The target was an Rrf2 family transcriptional regulator from Bacteroidota: MSRIKDNMLSKSCQYAIRILMFICSKSKQVERVRLLEISHAIASPPAFTSKILQQLVAAKLICSQKGANGGFKIAEVDCSQITLGQIIETIEGKSLTANCFLGLSQCSDNNPCPVHHLYYPIKSELNSTLMNINLNEILSDPKLININLKT

The starting design was a helical minibinder of 86 residues: MFKEEIVKLIRKIEEKSGFKNQLELLLKYAKLLKEGKIDEDDAIWEMGEKVAPYEKFNLIVMNVIMYADGNRSEEEAIEALKEALQ

Modelled complex:
Amino acid sequence: MSRIKDNMLSKSCQYAIRILMFICSKSKQVERVRLLEISHAIASPPAFTSKILQQLVAAKLICSQKGANGGFKIAEVDCSQITLGQIIETIEGKSLTANCFLGLSQCSDNNPCPVHHLYYPIKSELNSTLMNINLNEILSDPKLININLKT
Amino acid sequence: MFKEEIVKLIRKIEEKSGFKNQLELLLKYAKLLKEGKIDEDDAIWEMGEKVAPYEKFNLIVMNVIMYADGNRSEEEAIEALKEALQ
Repeated sequence: MSRIKDNMLSKSCQYAIRILMFICSKSKQVERVRLLEISHAIASPPAFTSKILQQLVAAKLICSQKGANGGFKIAEVDCSQITLGQIIETIEGKSLTANCFLGLSQCSDNNPCPVHHLYYPIKSELNSTLMNINLNEILSDPKLININLKT
Repeated sequence: MFKEEIVKLIRKIEEKSGFKNQLELLLKYAKLLKEGKIDEDDAIWEMGEKVAPYEKFNLIVMNVIMYADGNRSEEEAIEALKEALQ
């Protein structure tokens, strides 16, 4: 039987968000950020960092370039085009709120589980927030004094 | 548990780099994956912390662990290993 995970997001998703935040934070200073810089900034081994970077390239959230002047940059003009919800859907393969609260595969507006109506407004607000807040807004928040991306 | 060509390519990379025991470490994590004792992300993470300090081994760890877990084809793993030899 399945177990409840300790974290809402997978390790891959957590580090994908950390990677994109770091690349975004450097986009005004450098055109591209290299693997080892990213690996160091998020305290993730280069092998794992490389796996996540390849997922982000395949999803067209970042671009890569080989060679001495190579590295990674955001694929879009700037980070305002990337939301937390987009990253989560890309890495997890579904929205954070895709599943029924009770895990019932037939649960829907037309065939609700017993708590569907209680959960629906909560999940709608969470999904709306995740899909509307972009990385530029997060990094520009005046409450954000330091960008903490490692443990 | 690895195909012969993959083993041979890993050994060539060990010889070129001068580092040893990377195949044995990869086989350890492949066994833990098969036994359900570790998931793919944790295996790549842990192997990545232990891999020899030769830049090309980072691609090897990712590609070979994913191959062992069934999320990367034999052909993709071989291509990555050949690139690491260049």

The site centered on the target's A43 to F48, where a loop runs into a helix and presents a largely nonpolar surface made of P45, P46, A47 and F48. Around it lay the target's K11, S12 and Y15, its R34, L35 and L36, and its S50, K51 and Q54. The binder faced this surface mainly with its third and fourth helices. Every structure and outcome described here was computed, and none was measured at the bench.

The first design carried M62→W, in the binder's fourth helix, where the methionine lay against the target's S50 and K51. It was predicted to destabilize the complex severely. The binder could no longer be placed with confidence, so there were no new contacts to inspect. A rigid indole may simply not have fitted where a flexible chain had.

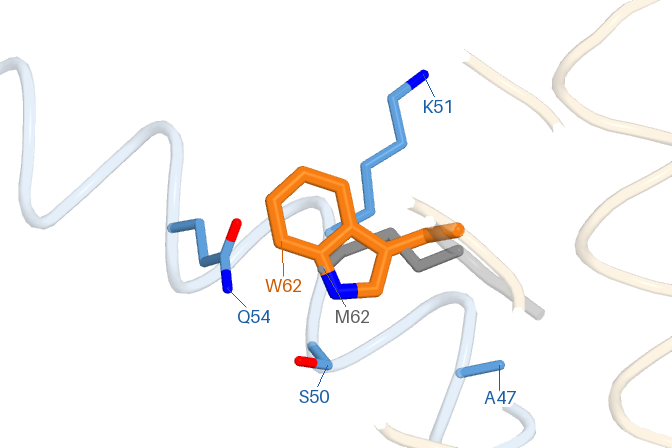
M62→W overlaid on the earlier pose, with the old side chain in gray, the new one in orange and the target's A47, S50, K51 and Q54 in blue. Here and below, any dashes link polar atoms that lie close in one sampled model; a bond that most other predictions lack is treated as absent in the text.

D41→Y changed a third-helix aspartate that hydrogen-bonded to the target's S12, rested on F48 and formed a salt bridge with K51. The prediction was a large loss of complex stability, again without a reliable pose. Tyrosine has no charge to offer the lysine and was probably too long to preserve the hydrogen bond.

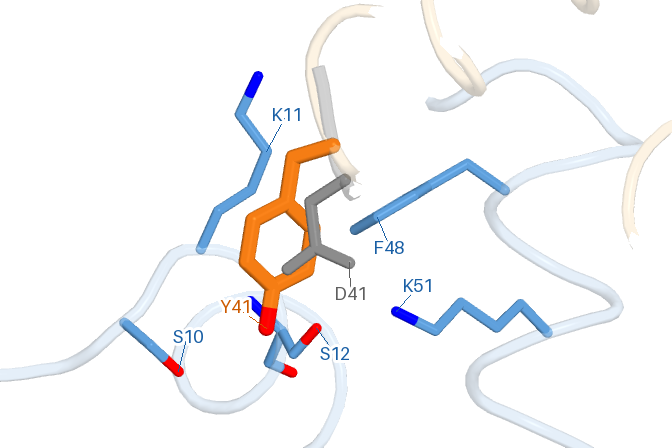
D41→Y overlaid on the earlier pose, beside the target's K11, S12, F48 and K51.

Further along that helix, G48→A added a methyl group where the binder only grazed the target's P45 and A47. This was predicted to destabilize the complex greatly, and no dependable pose emerged. Glycine's value here may have been its small size, which would let the helix approach the target closely.

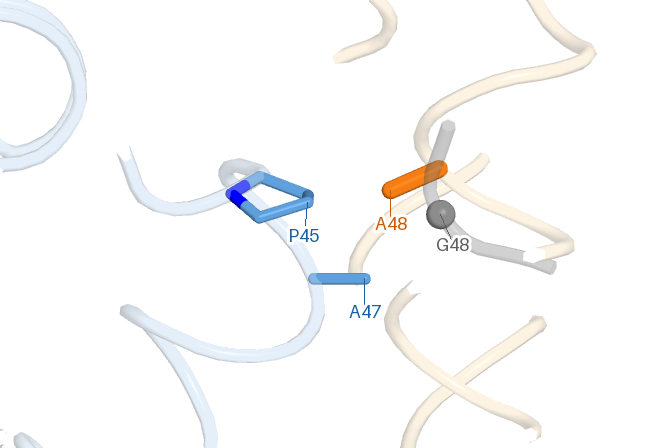
G48→A overlaid on the earlier pose, near the target's P45 and A47.

I44→V + E49→F altered two third-helix positions. The isoleucine sat against the target's A47, F48 and K51, while the glutamate just brushed P45. Together the mutations were strongly destabilizing in the prediction. Valine kept the same partners, phenylalanine lay on the target's P45, and the binder's E40 gained packing against the target's K51. The contacts therefore did not explain the loss, and neither mutation could be blamed alone.

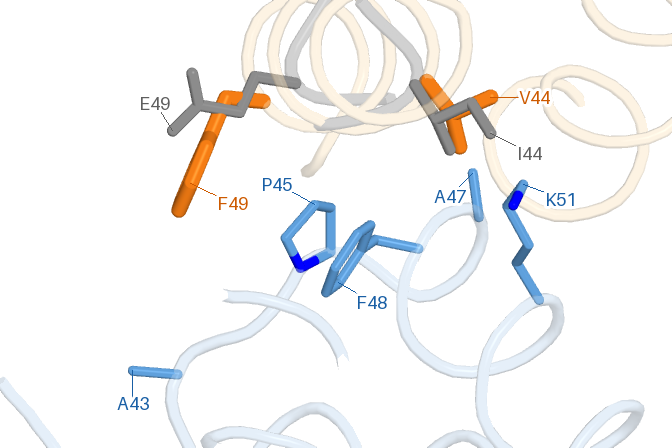
I44→V + E49→F with the target's A43, P45, A47, F48 and K51.

W45→F shrank the binder's aromatic residue that nestled among the target's Y15, S44, P45 and F48. It was predicted to stabilize the complex, and this became the working design. Phenylalanine reached all the same residues, which suggested that the smaller ring fitted this hydrophobic patch more comfortably.

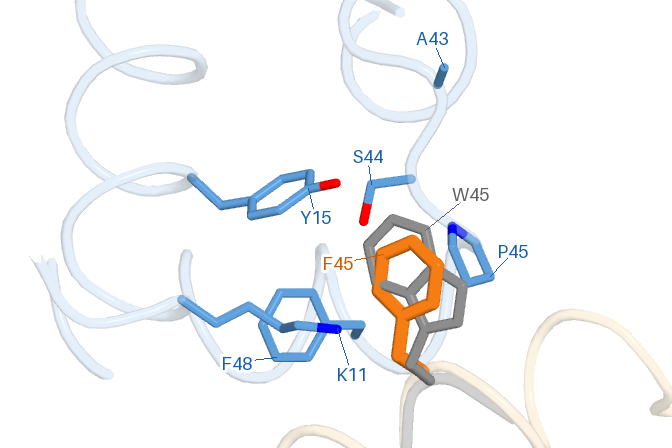
W45→F among the target's Y15, S44, P45 and F48.

On that background, K34→E + I65→L changed residues in the binder's second and fourth helices, neither in steady contact with the target. The modelled complex was heavily destabilized. The new residues made no lasting contacts either, yet the binder adopted a different pose. The effect was presumably indirect, through the charge reversal, altered packing within the binder, or both.

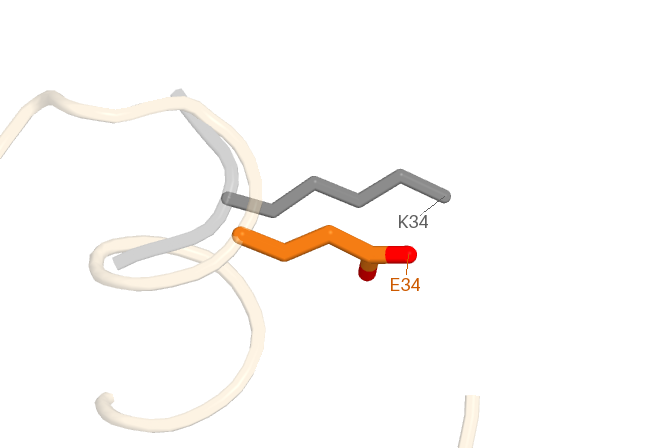
K34→E, with the earlier binder overlaid on the new pose and no target residue close enough to draw.

In E49→Y + N58→H, the binder's glutamate had by now settled against the target's P45, and its asparagine touched P46. The pair was predicted to destabilize the complex. Tyrosine retained P45 and hydrogen-bonded to the backbone of the target's A43, histidine reached the target's L35, P46 and A47, and the binder's F45 picked up the target's K11. The added contacts did not account for the result, though accommodating two rings may have carried a cost.

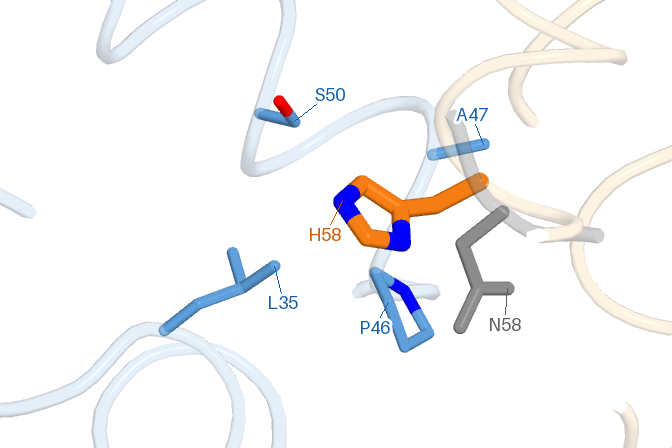
N58→H with the target's L35, P46, A47 and S50.

D42→Y replaced the third-helix aspartate that formed a salt bridge with the target's K11. Predicted stability of the complex fell sharply, and the binder's placement became uncertain. Loss of the charge pair was the simplest explanation, although the bulk of the ring could have contributed.

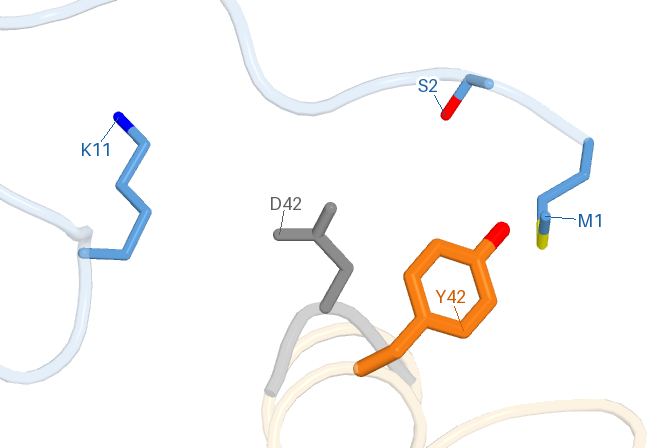
D42→Y with the target's M1, S2 and K11.

E49→D kept the charge but shortened the binder side chain that rested on the target's P45. A large destabilization of the complex was predicted. Aspartate held no steady contact, and the pose shifted. The position seemed to need enough reach to meet the proline, and aspartate's poorer fit to helices may also have mattered.

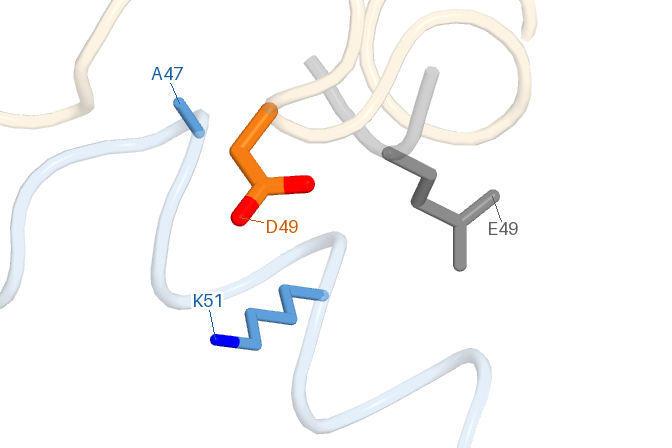
E49→D, with the earlier binder overlaid on the new pose, and the target's A47 and K51.

E49→K + N58→A returned to the binder residues lying on the target's P45 and P46, respectively. This combination was predicted to stabilize the complex, and both mutations joined F45 in the working design. Lysine kept the contact with P45, alanine sat against P46 and A47, and the binder's E55 came to rest on the target's L35. Lysine's long aliphatic stem plausibly suited the proline, while a small, helix-favoring alanine may have allowed a closer approach. Neither was tested alone, so the credit belonged to the pair.

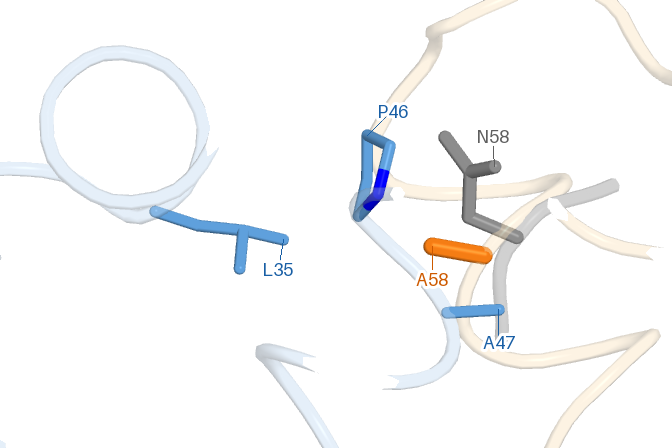
N58→A with the target's L35, P46 and A47.

V51→I + Q86→N made conservative changes at two binder loop positions that had no steady partner on the target. The predicted stability of the complex was essentially unchanged, and the working design was kept. The replacements also stayed out of the interface, which probably explained the indifference.

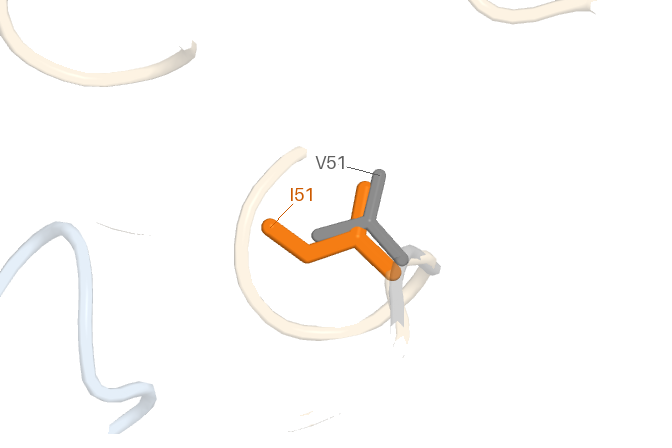
The binder's V51→I, with no target residue close enough to draw.

P53→G + F57→L replaced a binder loop proline that lay against the target's P46, along with a fourth-helix phenylalanine that had no regular target contact. The computed complex was destabilized. Neither new residue engaged the target, and the binder's E55 lost its hold on the target's L35. The proline mutation was the likelier cause, since it removed a direct contact.

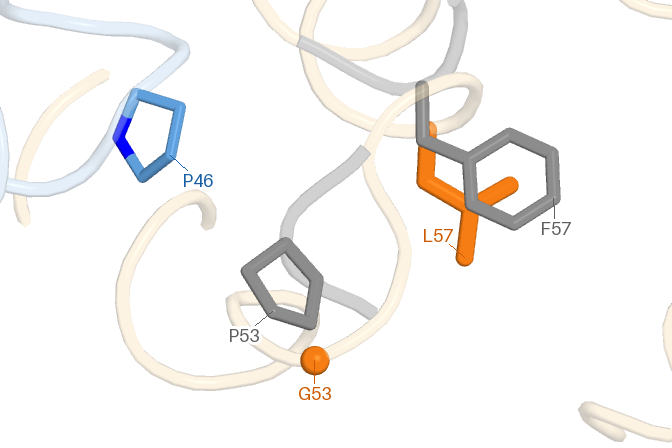
P53→G + F57→L with the target's P46.

The next design carried P53→G alone, again removing the ring that met the target's P46. It too was predicted to destabilize the complex, so this mutation was sufficient to do harm. Glycine only skimmed P46. Proline probably supplied both a nonpolar surface and a stiff loop, and glycine offers little of either.

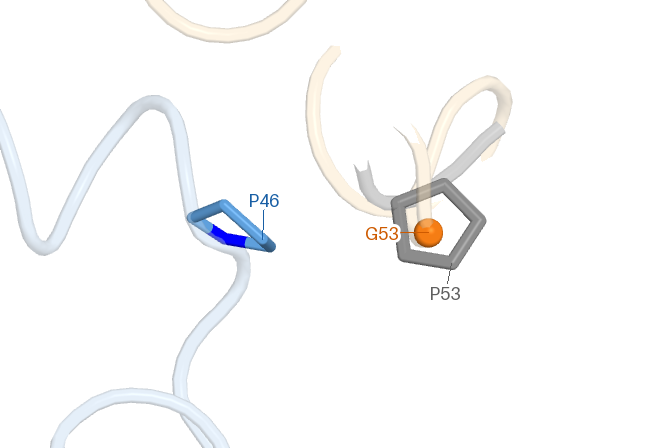
P53→G beside the target's P46.

D41→W put an indole in place of the binder aspartate that engaged the target's S12, F48 and K51. The complex was predicted to be far less stable. Tryptophan spread across the target's S12, F48, K51, I52 and Q55, and the binder's E55 gained a salt bridge to the target's R34, but the aspartate's hydrogen bond and salt bridge were gone. Taken with the tyrosine result, this suggested that aromatic surface could not replace those polar interactions.

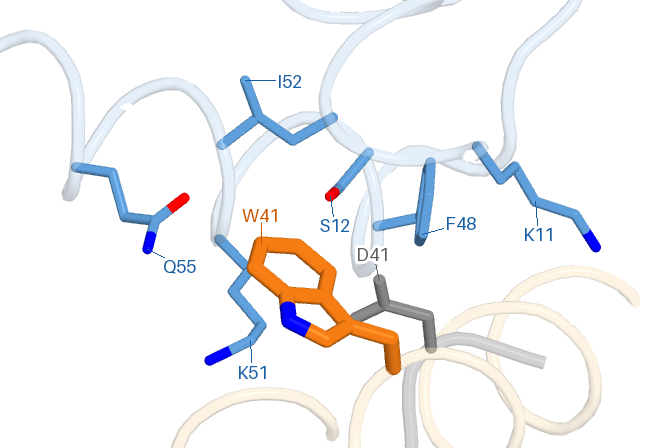
D41→W with the target's S12, F48, K51, I52 and Q55.

F57→L was then made by itself, at the binder position that lacked a steady target contact. It neither stabilized nor destabilized the predicted complex appreciably and was not carried forward. Leucine likewise found no partner, supporting the view that glycine had caused the loss in the earlier pair.

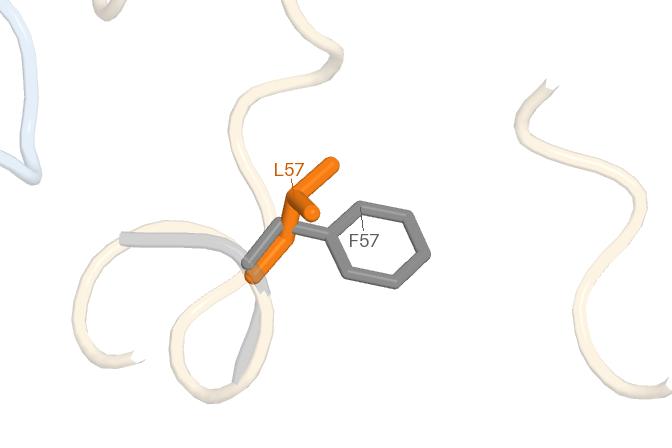
F57→L, with no target residue near enough to show.

F57→L + Q86→N combined two mutations at binder residues outside the interface. Predicted stability again stayed about level, leaving the working design as it was. Neither replacement made a lasting target contact, and both positions appeared tolerant of these modest changes.

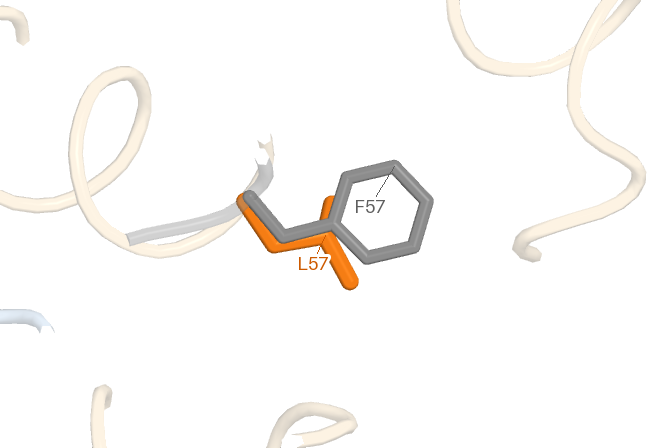
F57→L in the paired design, with no target residue close enough to draw.

P53→G + Q86→N changed the proline that touched the target's P46 together with the binder's noncontacting terminal glutamine. The prediction was a destabilized complex. Neither glycine nor asparagine held on to the target, consistent with the other designs that gave up this proline.

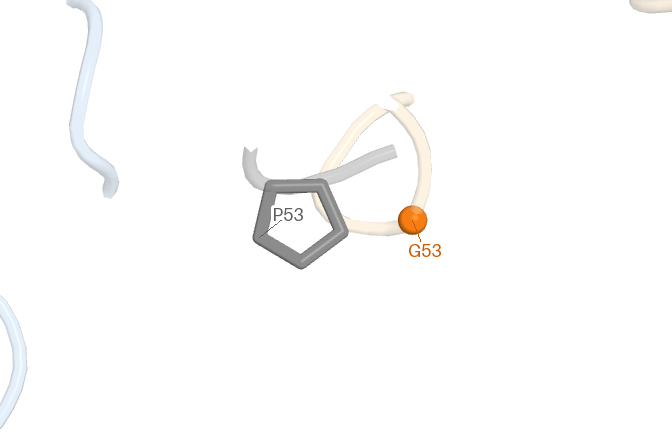
P53→G, with the earlier binder overlaid on the new pose and no target residue near enough to show.

K34→E + V51→I paired a charge reversal with a slightly larger loop residue, both at binder positions without steady target contacts. This was predicted to destabilize the complex severely. Both stayed off the target, while the binder's E55 lost contact with the target's L35. K34→E was the likely culprit, since both designs containing it fared very badly and V51→I had been tolerated elsewhere. It was never isolated, however, and the contacts offered no clear mechanism.

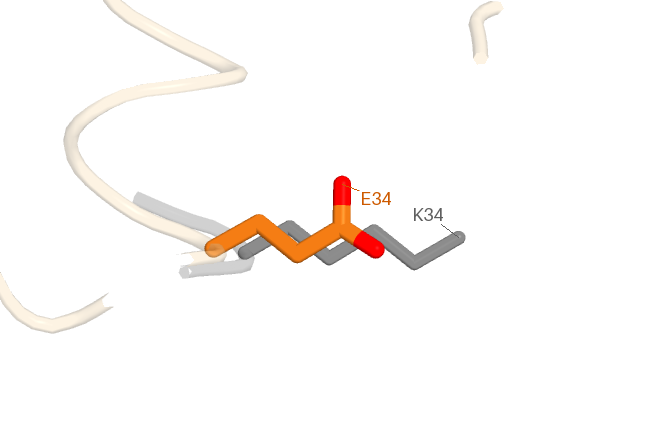
K34→E, with no target residue close enough to draw.

The best design overall carried W45→F + E49→K + N58→A and was predicted to form a more stable complex than the starting design, with a confidently modelled interface. Its sequence was: MFKEEIVKLIRKIEEKSGFKNQLELLLKYAKLLKEGKIDEDDAIFEMGKKVAPYEKFALIVMNVIMYADGNRSEEEAIEALKEALQ

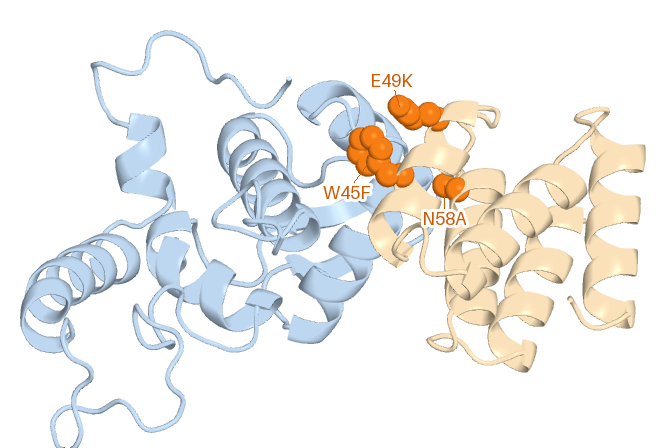
The whole final complex, with the target in pale blue, the binder in pale orange and the side chains that differ from the start as orange spheres.

The predictions favored a binder that fitted closely around the target's P45 to F48 with moderately sized side chains. At binder position 45, phenylalanine was preferred to tryptophan against the target's Y15, S44, P45 and F48. The binder's I44 and V61 covered the target's A47, G48 apparently left room for a close approach, and P53 met the target's P46. A long, flexible lysine at binder position 49 and a small alanine at 58 were favored as a pair, and methionine suited position 62 against the target's S50, K51 and Q54.

Around that center, the favored design matched the target's lysines with acids: the binder's E40 and D41 for the target's K51, and its D42 for K11, with D41 also hydrogen-bonding to the target's S12. The changes to avoid in the binder were aromatics at 41 and 42, tryptophan at 62, even a methyl at 48, a short aspartate at 49, glycine at 53 and probably a charge reversal at 34. Extra contacts from larger rings repeatedly failed to improve predicted stability, which seemed to depend more on a snug fit and intact charge pairs.